# Mutating a nanobody against a Blastopirellula DUF4259 protein

The target, a DUF4259 domain-containing protein from Blastopirellula, or possibly one domain of it: MGTFGTGVFDNDGALDFVCEMVSQLTDKINTCFEDGSADLEEEGDAVLLPAVAVISLLAKNCHAAPPDLEVIYSWRERFLAIYDQQIDDLDPEPAYKAERRQVVEATFEDLVTLAKMFAEE

The starting nanobody: QVQLAETGGGLVQPGGARTLSCAASESMDNIQRMGWYRQAPGKPRELVAEINRRGRTLYGDSLKGRFTISRDNAANTVNLQMNNLAPEDTALYYCNADVKRDGRYKVYWGQGTQVTVSS

In silico complex, binder last:
Amino acid sequence: MGTFGTGVFDNDGALDFVCEMVSQLTDKINTCFEDGSADLEEEGDAVLLPAVAVISLLAKNCHAAPPDLEVIYSWRERFLAIYDQQIDDLDPEPAYKAERRQVVEATFEDLVTLAKMFAEE
Amino acid sequence: QVQLAETGGGLVQPGGARTLSCAASESMDNIQRMGWYRQAPGKPRELVAEINRRGRTLYGDSLKGRFTISRDNAANTVNLQMNNLAPEDTALYYCNADVKRDGRYKVYWGQGTQVTVSS
Repeated sequence: MGTFGTGVFDNDGALDFVCEMVSQLTDKINTCFEDGSADLEEEGDAVLLPAVAVISLLAKNCHAAPPDLEVIYSWRERFLAIYDQQIDDLDPEPAYKAERRQVVEATFEDLVTLAKMFAEE
Repeated sequence: QVQLAETGGGLVQPGGARTLSCAASESMDNIQRMGWYRQAPGKPRELVAEINRRGRTLYGDSLKGRFTISRDNAANTVNLQMNNLAPEDTALYYCNADVKRDGRYKVYWGQGTQVTVSS
């Protein structure tokens, strides 16, 4: 078992553990798209976006490699398309609609930024 | 490695129709999702349409029901029927696919096929 520092995640065992968590979250996100749970009216809306955010926390704070950049780009385009096509069916307050869209964009952009940093090395 | 080959691009008059086809080198049963994206010069790449293994589709917001994606499992292709084309639809159209193998997801892209709608 390789150890390369004193931090909680500064060893290969801890990295394997958090990478498995990233894999499980990735599967959950993709399942949401596959089975329709990504729709804003479904419970998966509350799962998909938080799962993306948790992957970012694991990458940023636990040294877990995020998914490939192209996977994240695909998620962003697909979820924004869902959001833009469905949000008005929920009759939202205009301020909420604009603010929530910005949160969605930022959530994916945070993960994109982290994935680019990991891809550099 | 999955290879994707787009066909069907070319020059089209406004109001015209065109069908793009994407052939995959791997069985459609092993592909989680296939889709079409497009990119016009100076603009970001945007989703046009996608279809997953269960036949569930998703369309880009700006298409106004003019485009239809379908899959042909016998031909191992995904097709994009484009109707009532306008100059704004001029772009390089890319096929892509999501594949899960050995617990990992990967995205593969075709080389793209140009659709040009004359003004």

The site was mostly helical and rich in acidic residues, including the target's D27, E34, D35, D68, E70 and E77. Among them lay the basic R78 and the nonpolar V71, A81 and I82. The binder met this surface with all three CDR loops and part of its framework. Numbering is sequential along each chain and follows no antibody scheme.

All structures and binding effects were computed, not measured. Each round started from the best design so far, and its mutations were kept only if they improved on it.

## Round 1: L to N at position 58

Relative to the starting design, L to N at position 58 made the predicted interaction much weaker. In CDR2, L58 had rested against the target's R78, A81 and I82, and the variant could not be placed reliably. A polar amide is probably a poor substitute for leucine on this largely nonpolar patch.

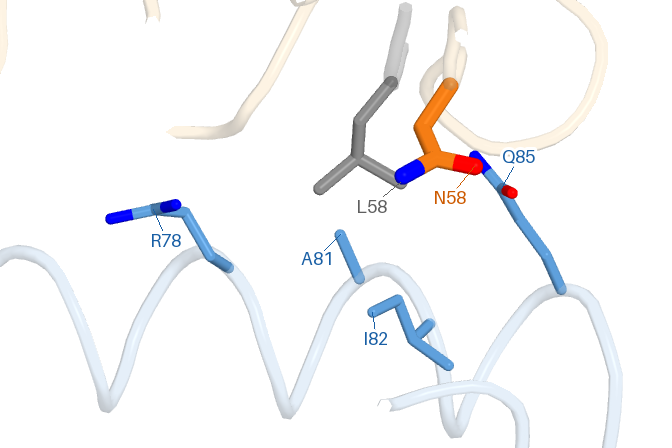
L to N at position 58 near the target's R78, A81, I82 and Q85, with the old side chain gray, the new one orange and target residues blue. Dashes in these pictures mark polar contacts in a single prediction; the text follows the consensus of the predictions, so the two can differ.

## Round 2: R to N at position 56, V to L at 107

When introduced together, R to N at position 56 and V to L at 107 severely impaired predicted binding. In CDR2, R56 had touched the target's G36 and formed a salt bridge with its D39. In CDR3, V107 had lain against the target's E70 and V71. No dependable pose emerged, and either mutation could have been responsible.

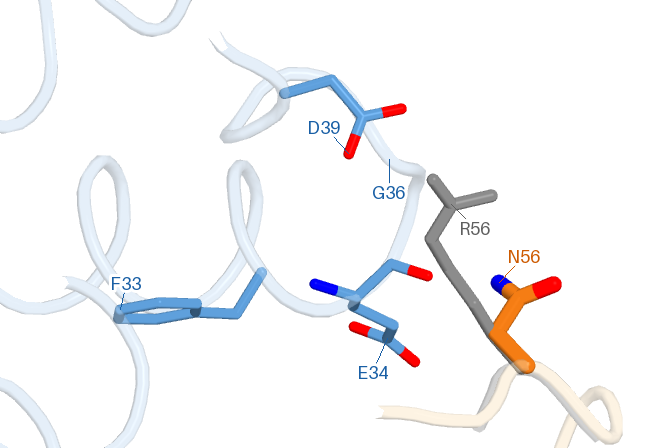
R to N at position 56, overlaid on the earlier pose, with the target's F33, E34, G36 and D39.

## Round 3: N to T at position 52

With N to T at position 52, the binder was predicted to hold the target more firmly. In CDR2, N52 had hydrogen-bonded to the backbone of the target's E34, whereas T52 packed against that residue. The binder's R53 gained a backbone hydrogen bond to E34, and its framework L47 gained packing and a backbone hydrogen bond with the target's E77. The compact, branched threonine may have let the surrounding surface settle better. T52 was carried forward.

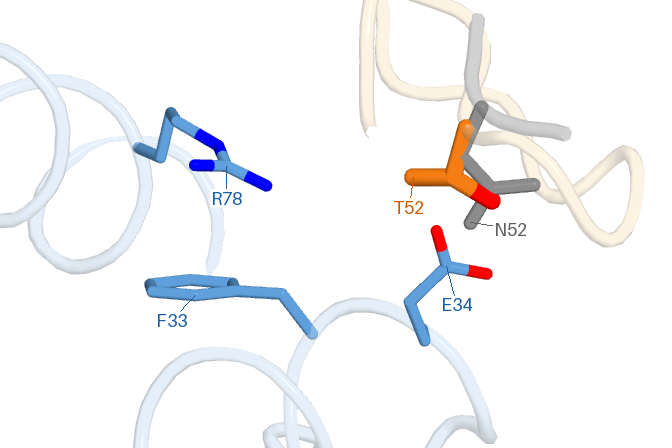
N to T at position 52, with the target's F33, E34 and R78.

## Round 4: D to L at position 98

Compared with the best design so far, D to L at position 98 weakened the predicted interaction. In CDR3, D98 had formed a salt bridge with the target's R78, while L98 only grazed the target's N30 and V71. The binder's R33 gained a hydrogen bond to the target's S74, and R53 a salt bridge with E34. However, R53 and R54 lost backbone hydrogen bonds to E34, and K106 lost its salt bridge with the target's D68. Removing a charge partner of R78 was the likely root of the cost.

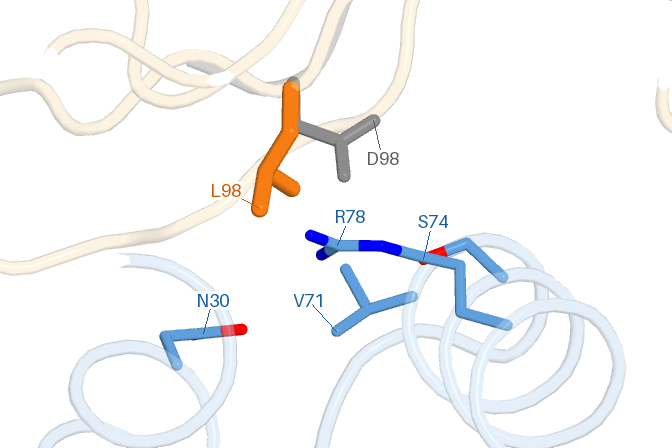
D to L at position 98, with the target's N30, V71, S74 and R78.

## Round 5: L to N at position 58, D to R at 98

Combining L to N at position 58 with D to R at 98 greatly impaired modelled binding and left the pose uncertain. The binder gave up both the leucine and the aspartate that had met the target's R78, and an arginine would be expected to repel that residue. N58 had been very costly alone, so the share due to R98 was unknown.

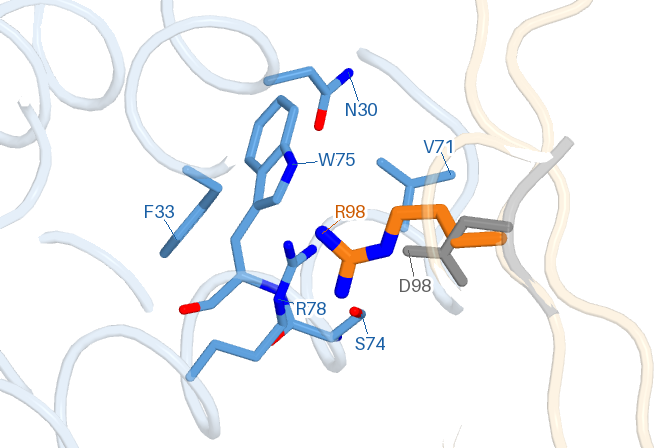
D to R at position 98, overlaid on the earlier pose, with the target's N30, F33, V71, S74, W75 and R78.

## Round 6: Q to N at position 32, R to V at 56

With Q to N at position 32 and R to V at 56, the modelled binder held the target far more firmly. In CDR1, Q32 had hardly reached the target's E34, but the shorter N32 packed against it and formed a hydrogen bond. V56 gave up the salt bridge with the target's D39 and lay against its D35 and G36.

Around E34, the binder's T52 gained a hydrogen bond to the target backbone and R53 a salt bridge, while R53 and R54 lost their backbone hydrogen bonds. A closer fit here may have outweighed the lost charge pair, though neither mutation was tested alone. Both were kept.

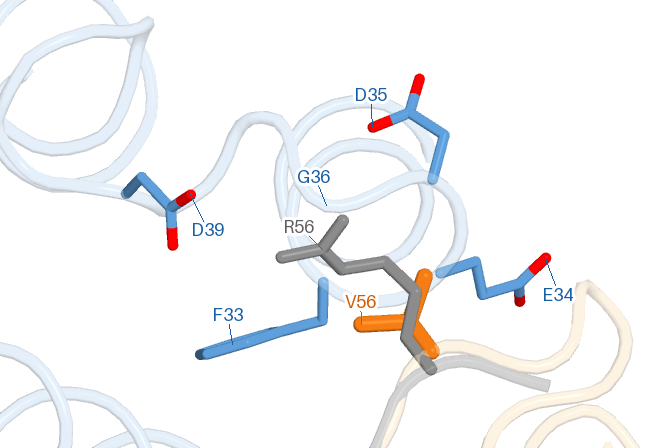
R to V at position 56, with the target's F33, E34, D35, G36 and D39.

## Round 7: K to N at position 100

Relative to the best design so far, K to N at position 100 made the computed interaction weaker. In CDR3, K100 had formed a salt bridge with the target's D27, which the shorter, neutral N100 scarcely contacted. The binder's Y105 also stopped packing on D27. Lysine's reach and charge probably helped secure this part of the loop.

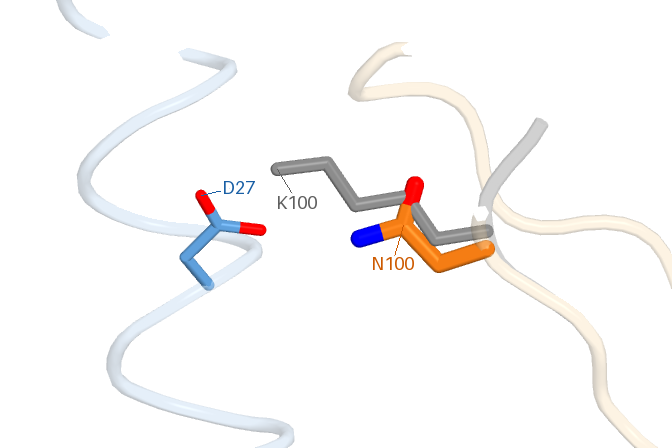
K to N at position 100, with the target's D27.

## Round 8: R to K at positions 33 and 53, Y to M at 105

Introducing R to K at positions 33 and 53, along with Y to M at 105, sharply impaired predicted binding. K33 still lay against the target's R78, but K53 lost the salt bridge with the target's E34. In CDR3, Y105 had covered the target's T26, D27, N30 and V71 and hydrogen-bonded to D27. M105, with neither ring nor hydroxyl, retained only N30 and V71. The losses at 53 and 105 were both plausible causes.

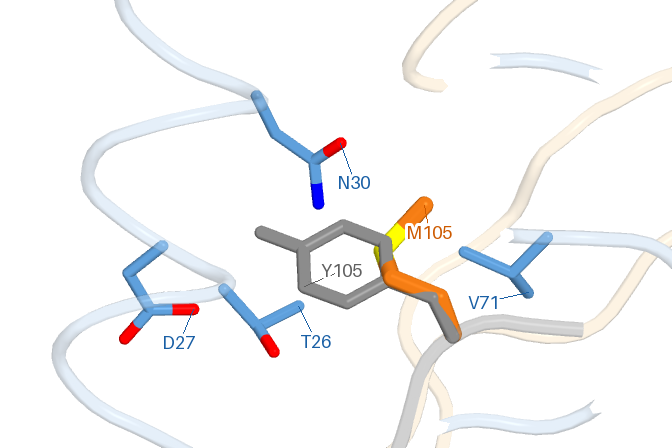
Y to M at position 105, with the target's T26, D27, N30 and V71.

## Round 9: D to G at position 98

With D to G at position 98, the binder was expected to hold the target much less firmly, and no convincing pose was found. Glycine offered nothing to pair with the target's R78 and may also have loosened CDR3.

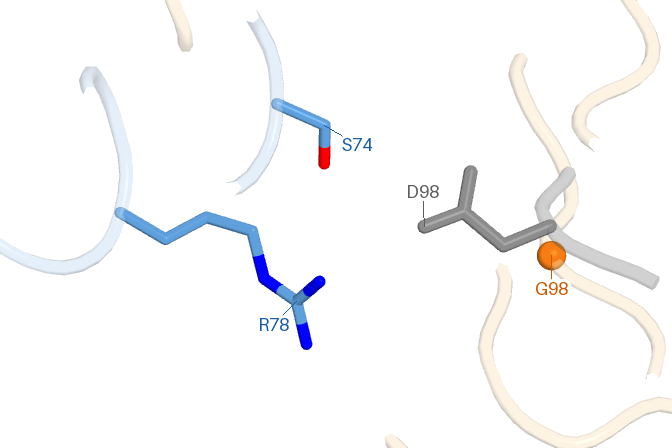
D to G at position 98, with the target's S74 and R78.

## Round 10: R to S at position 33

Against the best design so far, R to S at position 33 made the predicted interaction neither clearly stronger nor weaker. In CDR1, R33 had packed against the target's R78, bringing two positive charges together. S33 made only marginal contact, and the binder's L47 lost its contacts with the target's E77. Relief of repulsion may have balanced the lost packing. R33 stayed.

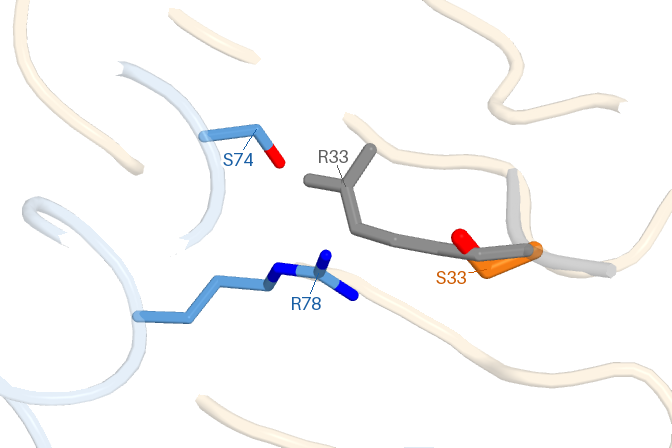
R to S at position 33, with the target's S74 and R78.

## Round 11: D to T at position 98

When introduced into this binder, D to T at position 98 strongly impaired computed binding. T98 merely brushed the target's S74, and a new hydrogen bond from the binder's R33 to the target's N30 did not make up for the missing salt bridge with R78. Polarity without charge seemed insufficient, although the contacts did not explain why leucine had cost less.

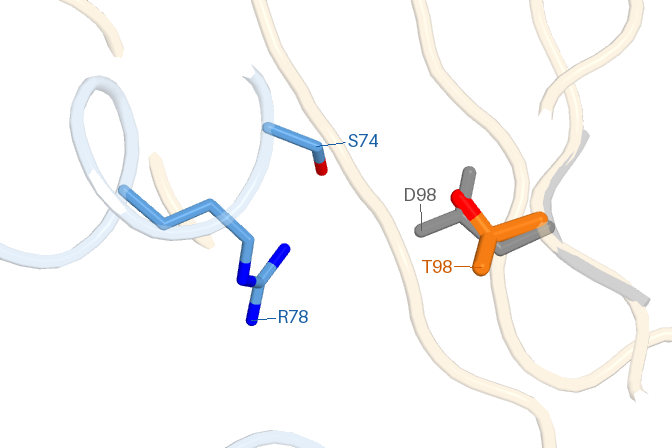
D to T at position 98, with the target's S74 and R78.

## Round 12: R to Y at position 33, Y to F at 105

With R to Y at position 33 and Y to F at 105, the predicted hold on the target was far weaker, and the pose was unresolved. F105 lacked the hydroxyl for hydrogen bonding to the target's D27, while Y33 may have crowded the target's R78. The two effects could not be separated.

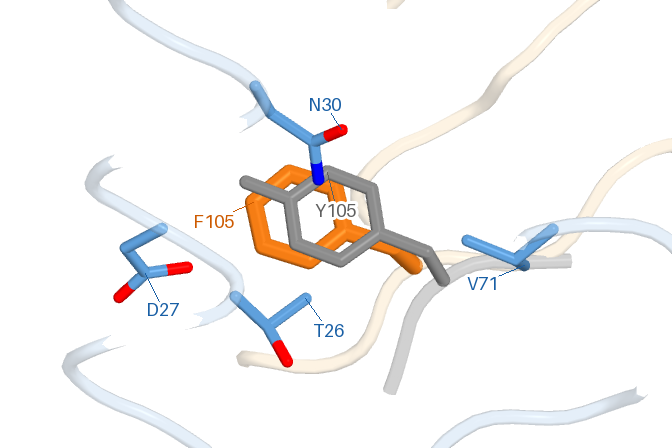
Y to F at position 105, with the target's T26, D27, N30 and V71.

## Round 13: R to K at position 53, G to R at 103, Y to L at 105

Together, R to K at position 53, G to R at 103 and Y to L at 105 made the modelled interaction much weaker, with no trustworthy pose. The binder's contacts from R53 to the target's E34 and from Y105 to D27 were again disturbed. G103 had only skirted the target's S23, but a bulky replacement could have reshaped CDR3.

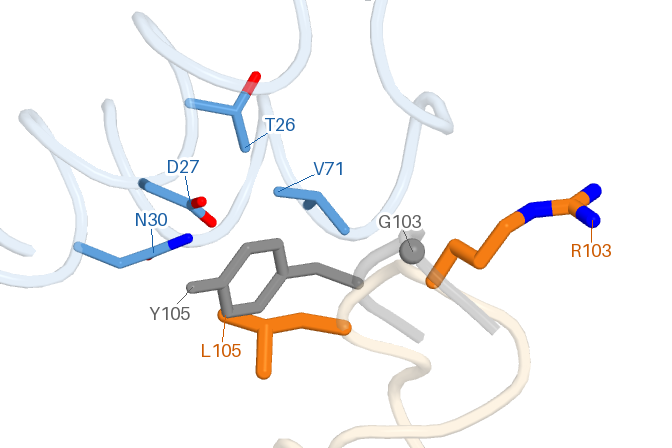
Y to L at position 105 and G to R at 103, overlaid on the earlier pose, with the target's T26, D27, N30 and V71.

## Round 14: Y to H at position 59, Y to S at 105

Introducing Y to H at position 59 and Y to S at 105 heavily impaired predicted binding and left the binder's placement in doubt. In CDR2, Y59 had bonded to the target's Q85 through its backbone, which histidine could in principle also do. Losing the broad ring at 105 was therefore the likelier cause, though it was not isolated.

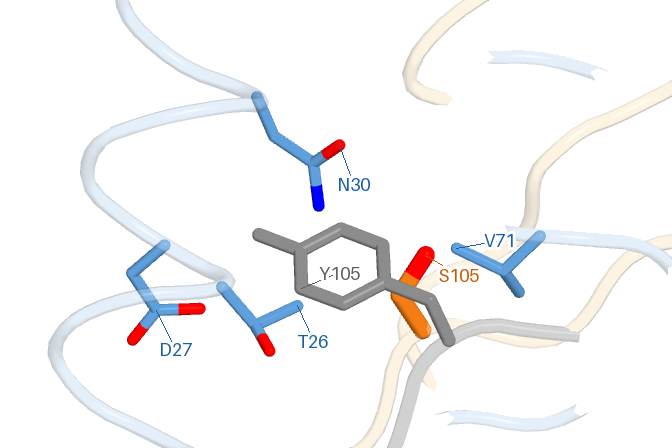
Y to S at position 105, with the target's T26, D27, N30 and V71.

## Round 15: Y to R at position 59, D to S at 98, R to K at 104

With Y to R at position 59, D to S at 98 and R to K at 104, the binder was predicted to grip much less firmly and had no reliable pose. Y59 had bonded to the target's Q85, and R104 in CDR3 had paired with the target's D68. Losing the D98 salt bridge to the target's R78 might have been enough, given the earlier single mutations.

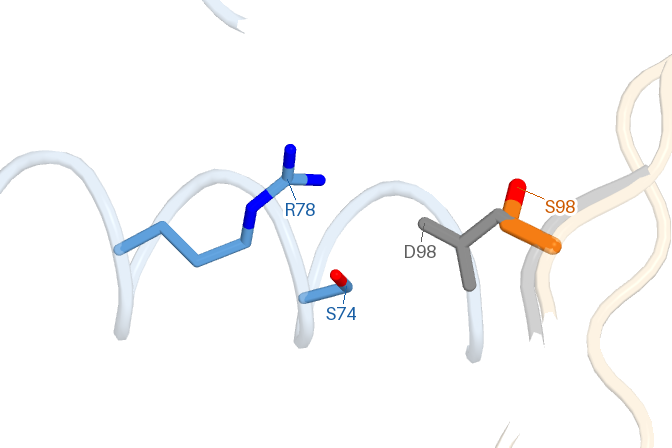
D to S at position 98, overlaid on the earlier pose, with the target's S74 and R78.

## Round 16: R to A at position 33, R to K at 54, V to I at 107

Relative to the best design so far, R to A at position 33, R to K at 54 and V to I at 107 made the predicted interaction stronger. A33 had little contact with the target's R78 and removed the like charge beside it. K54 kept arginine's packing on the target's E34 and D35. I107, one carbon larger than valine, retained the target's E70 and V71 and also reached S74.

The binder's R53 gained packing on E34, while N32 lost its hydrogen bond to E34 and K106 its salt bridge with the target's D68. Fuller packing and less repulsion may both have helped, but no single mutation could be credited. All three were carried forward.

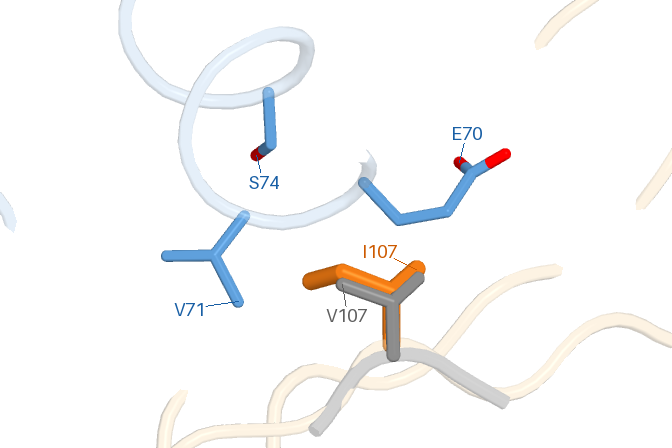
V to I at position 107, with the target's E70, V71 and S74.

## Round 17: K to R at position 100, Y to H at 105, I to R at 107

When introduced together, K to R at position 100, Y to H at 105 and I to R at 107 greatly impaired expected binding, leaving no clear pose. R100 kept the charge that had paired with the target's D27. However, H105 offered a smaller ring, and R107 put a long, charged chain where isoleucine had fitted against the target's E70, V71 and S74. Any of the three could have contributed.

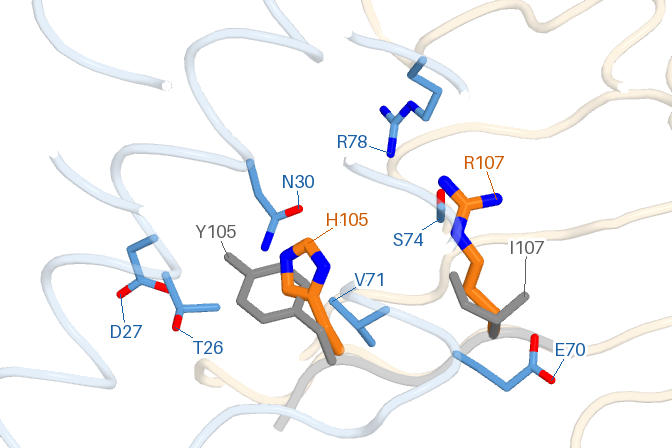
Y to H at position 105 and I to R at 107, overlaid on the earlier pose, with the target's T26, D27, N30, E70, V71, S74 and R78.

## Round 18: T to N at position 52, K to R at 106, I to L at 107

With T to N at position 52, K to R at 106 and I to L at 107, the modelled hold was far weaker and the pose uncertain. N52 undid an earlier gain beside the target's E34, while K106 had only lightly touched the target's D68 and V71. As in round 2, leucine at 107 accompanied a large loss, suggesting that branching near the backbone mattered, though L107 was never tested alone.

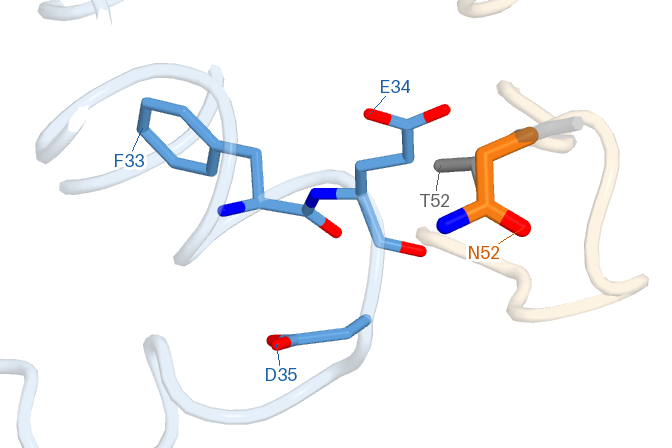
T to N at position 52, overlaid on the earlier pose, with the target's F33, E34 and D35.

## What this target wants from a binder

The best design overall came from round 16 and carried N32, A33, T52, K54, V56 and I107. It was predicted to bind far better than the start, with a confidently modelled interface.

Its sequence: QVQLAETGGGLVQPGGARTLSCAASESMDNINAMGWYRQAPGKPRELVAEITRKGVTLYGDSLKGRFTISRDNAANTVNLQMNNLAPEDTALYYCNADVKRDGRYKIYWGQGTQVTVSS

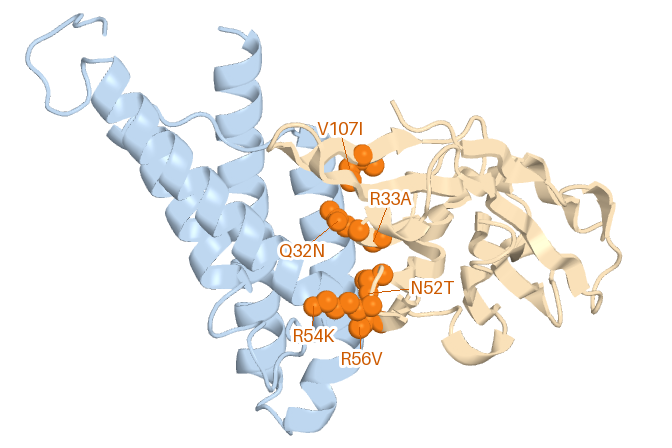
The final complex, with the target pale blue, the binder pale orange and side chains that differ from the start as orange spheres.

The predictions favored meeting the target's R78 with acidic side chains, the binder's E50 and D98, and with nonpolar L58, which also covered A81 and I82. Single mutations gave the clearest support to D98, L58, T52 beside the target's E34, and K100 opposite its D27.

From combined mutations, the predictions more tentatively favored tyrosine at 105 for its ring and hydroxyl, a beta-branched hydrophobic residue at 107, compact valine at 56, and arginine at 53 to pair with the target's E34. Position 33 tolerated a small side chain. The binder's R104 paired with the target's D68, while framework Y37 and L47 met E77 and W109 met E70, although these contacts were not tested individually.

The changes to avoid, on these predictions, were removing the charge at 98 or 100, putting a polar amide at 58, and probably replacing Y105. Even on this acidic surface, the favored design had shed two positive charges, keeping specific salt bridges amid closely fitting side chains.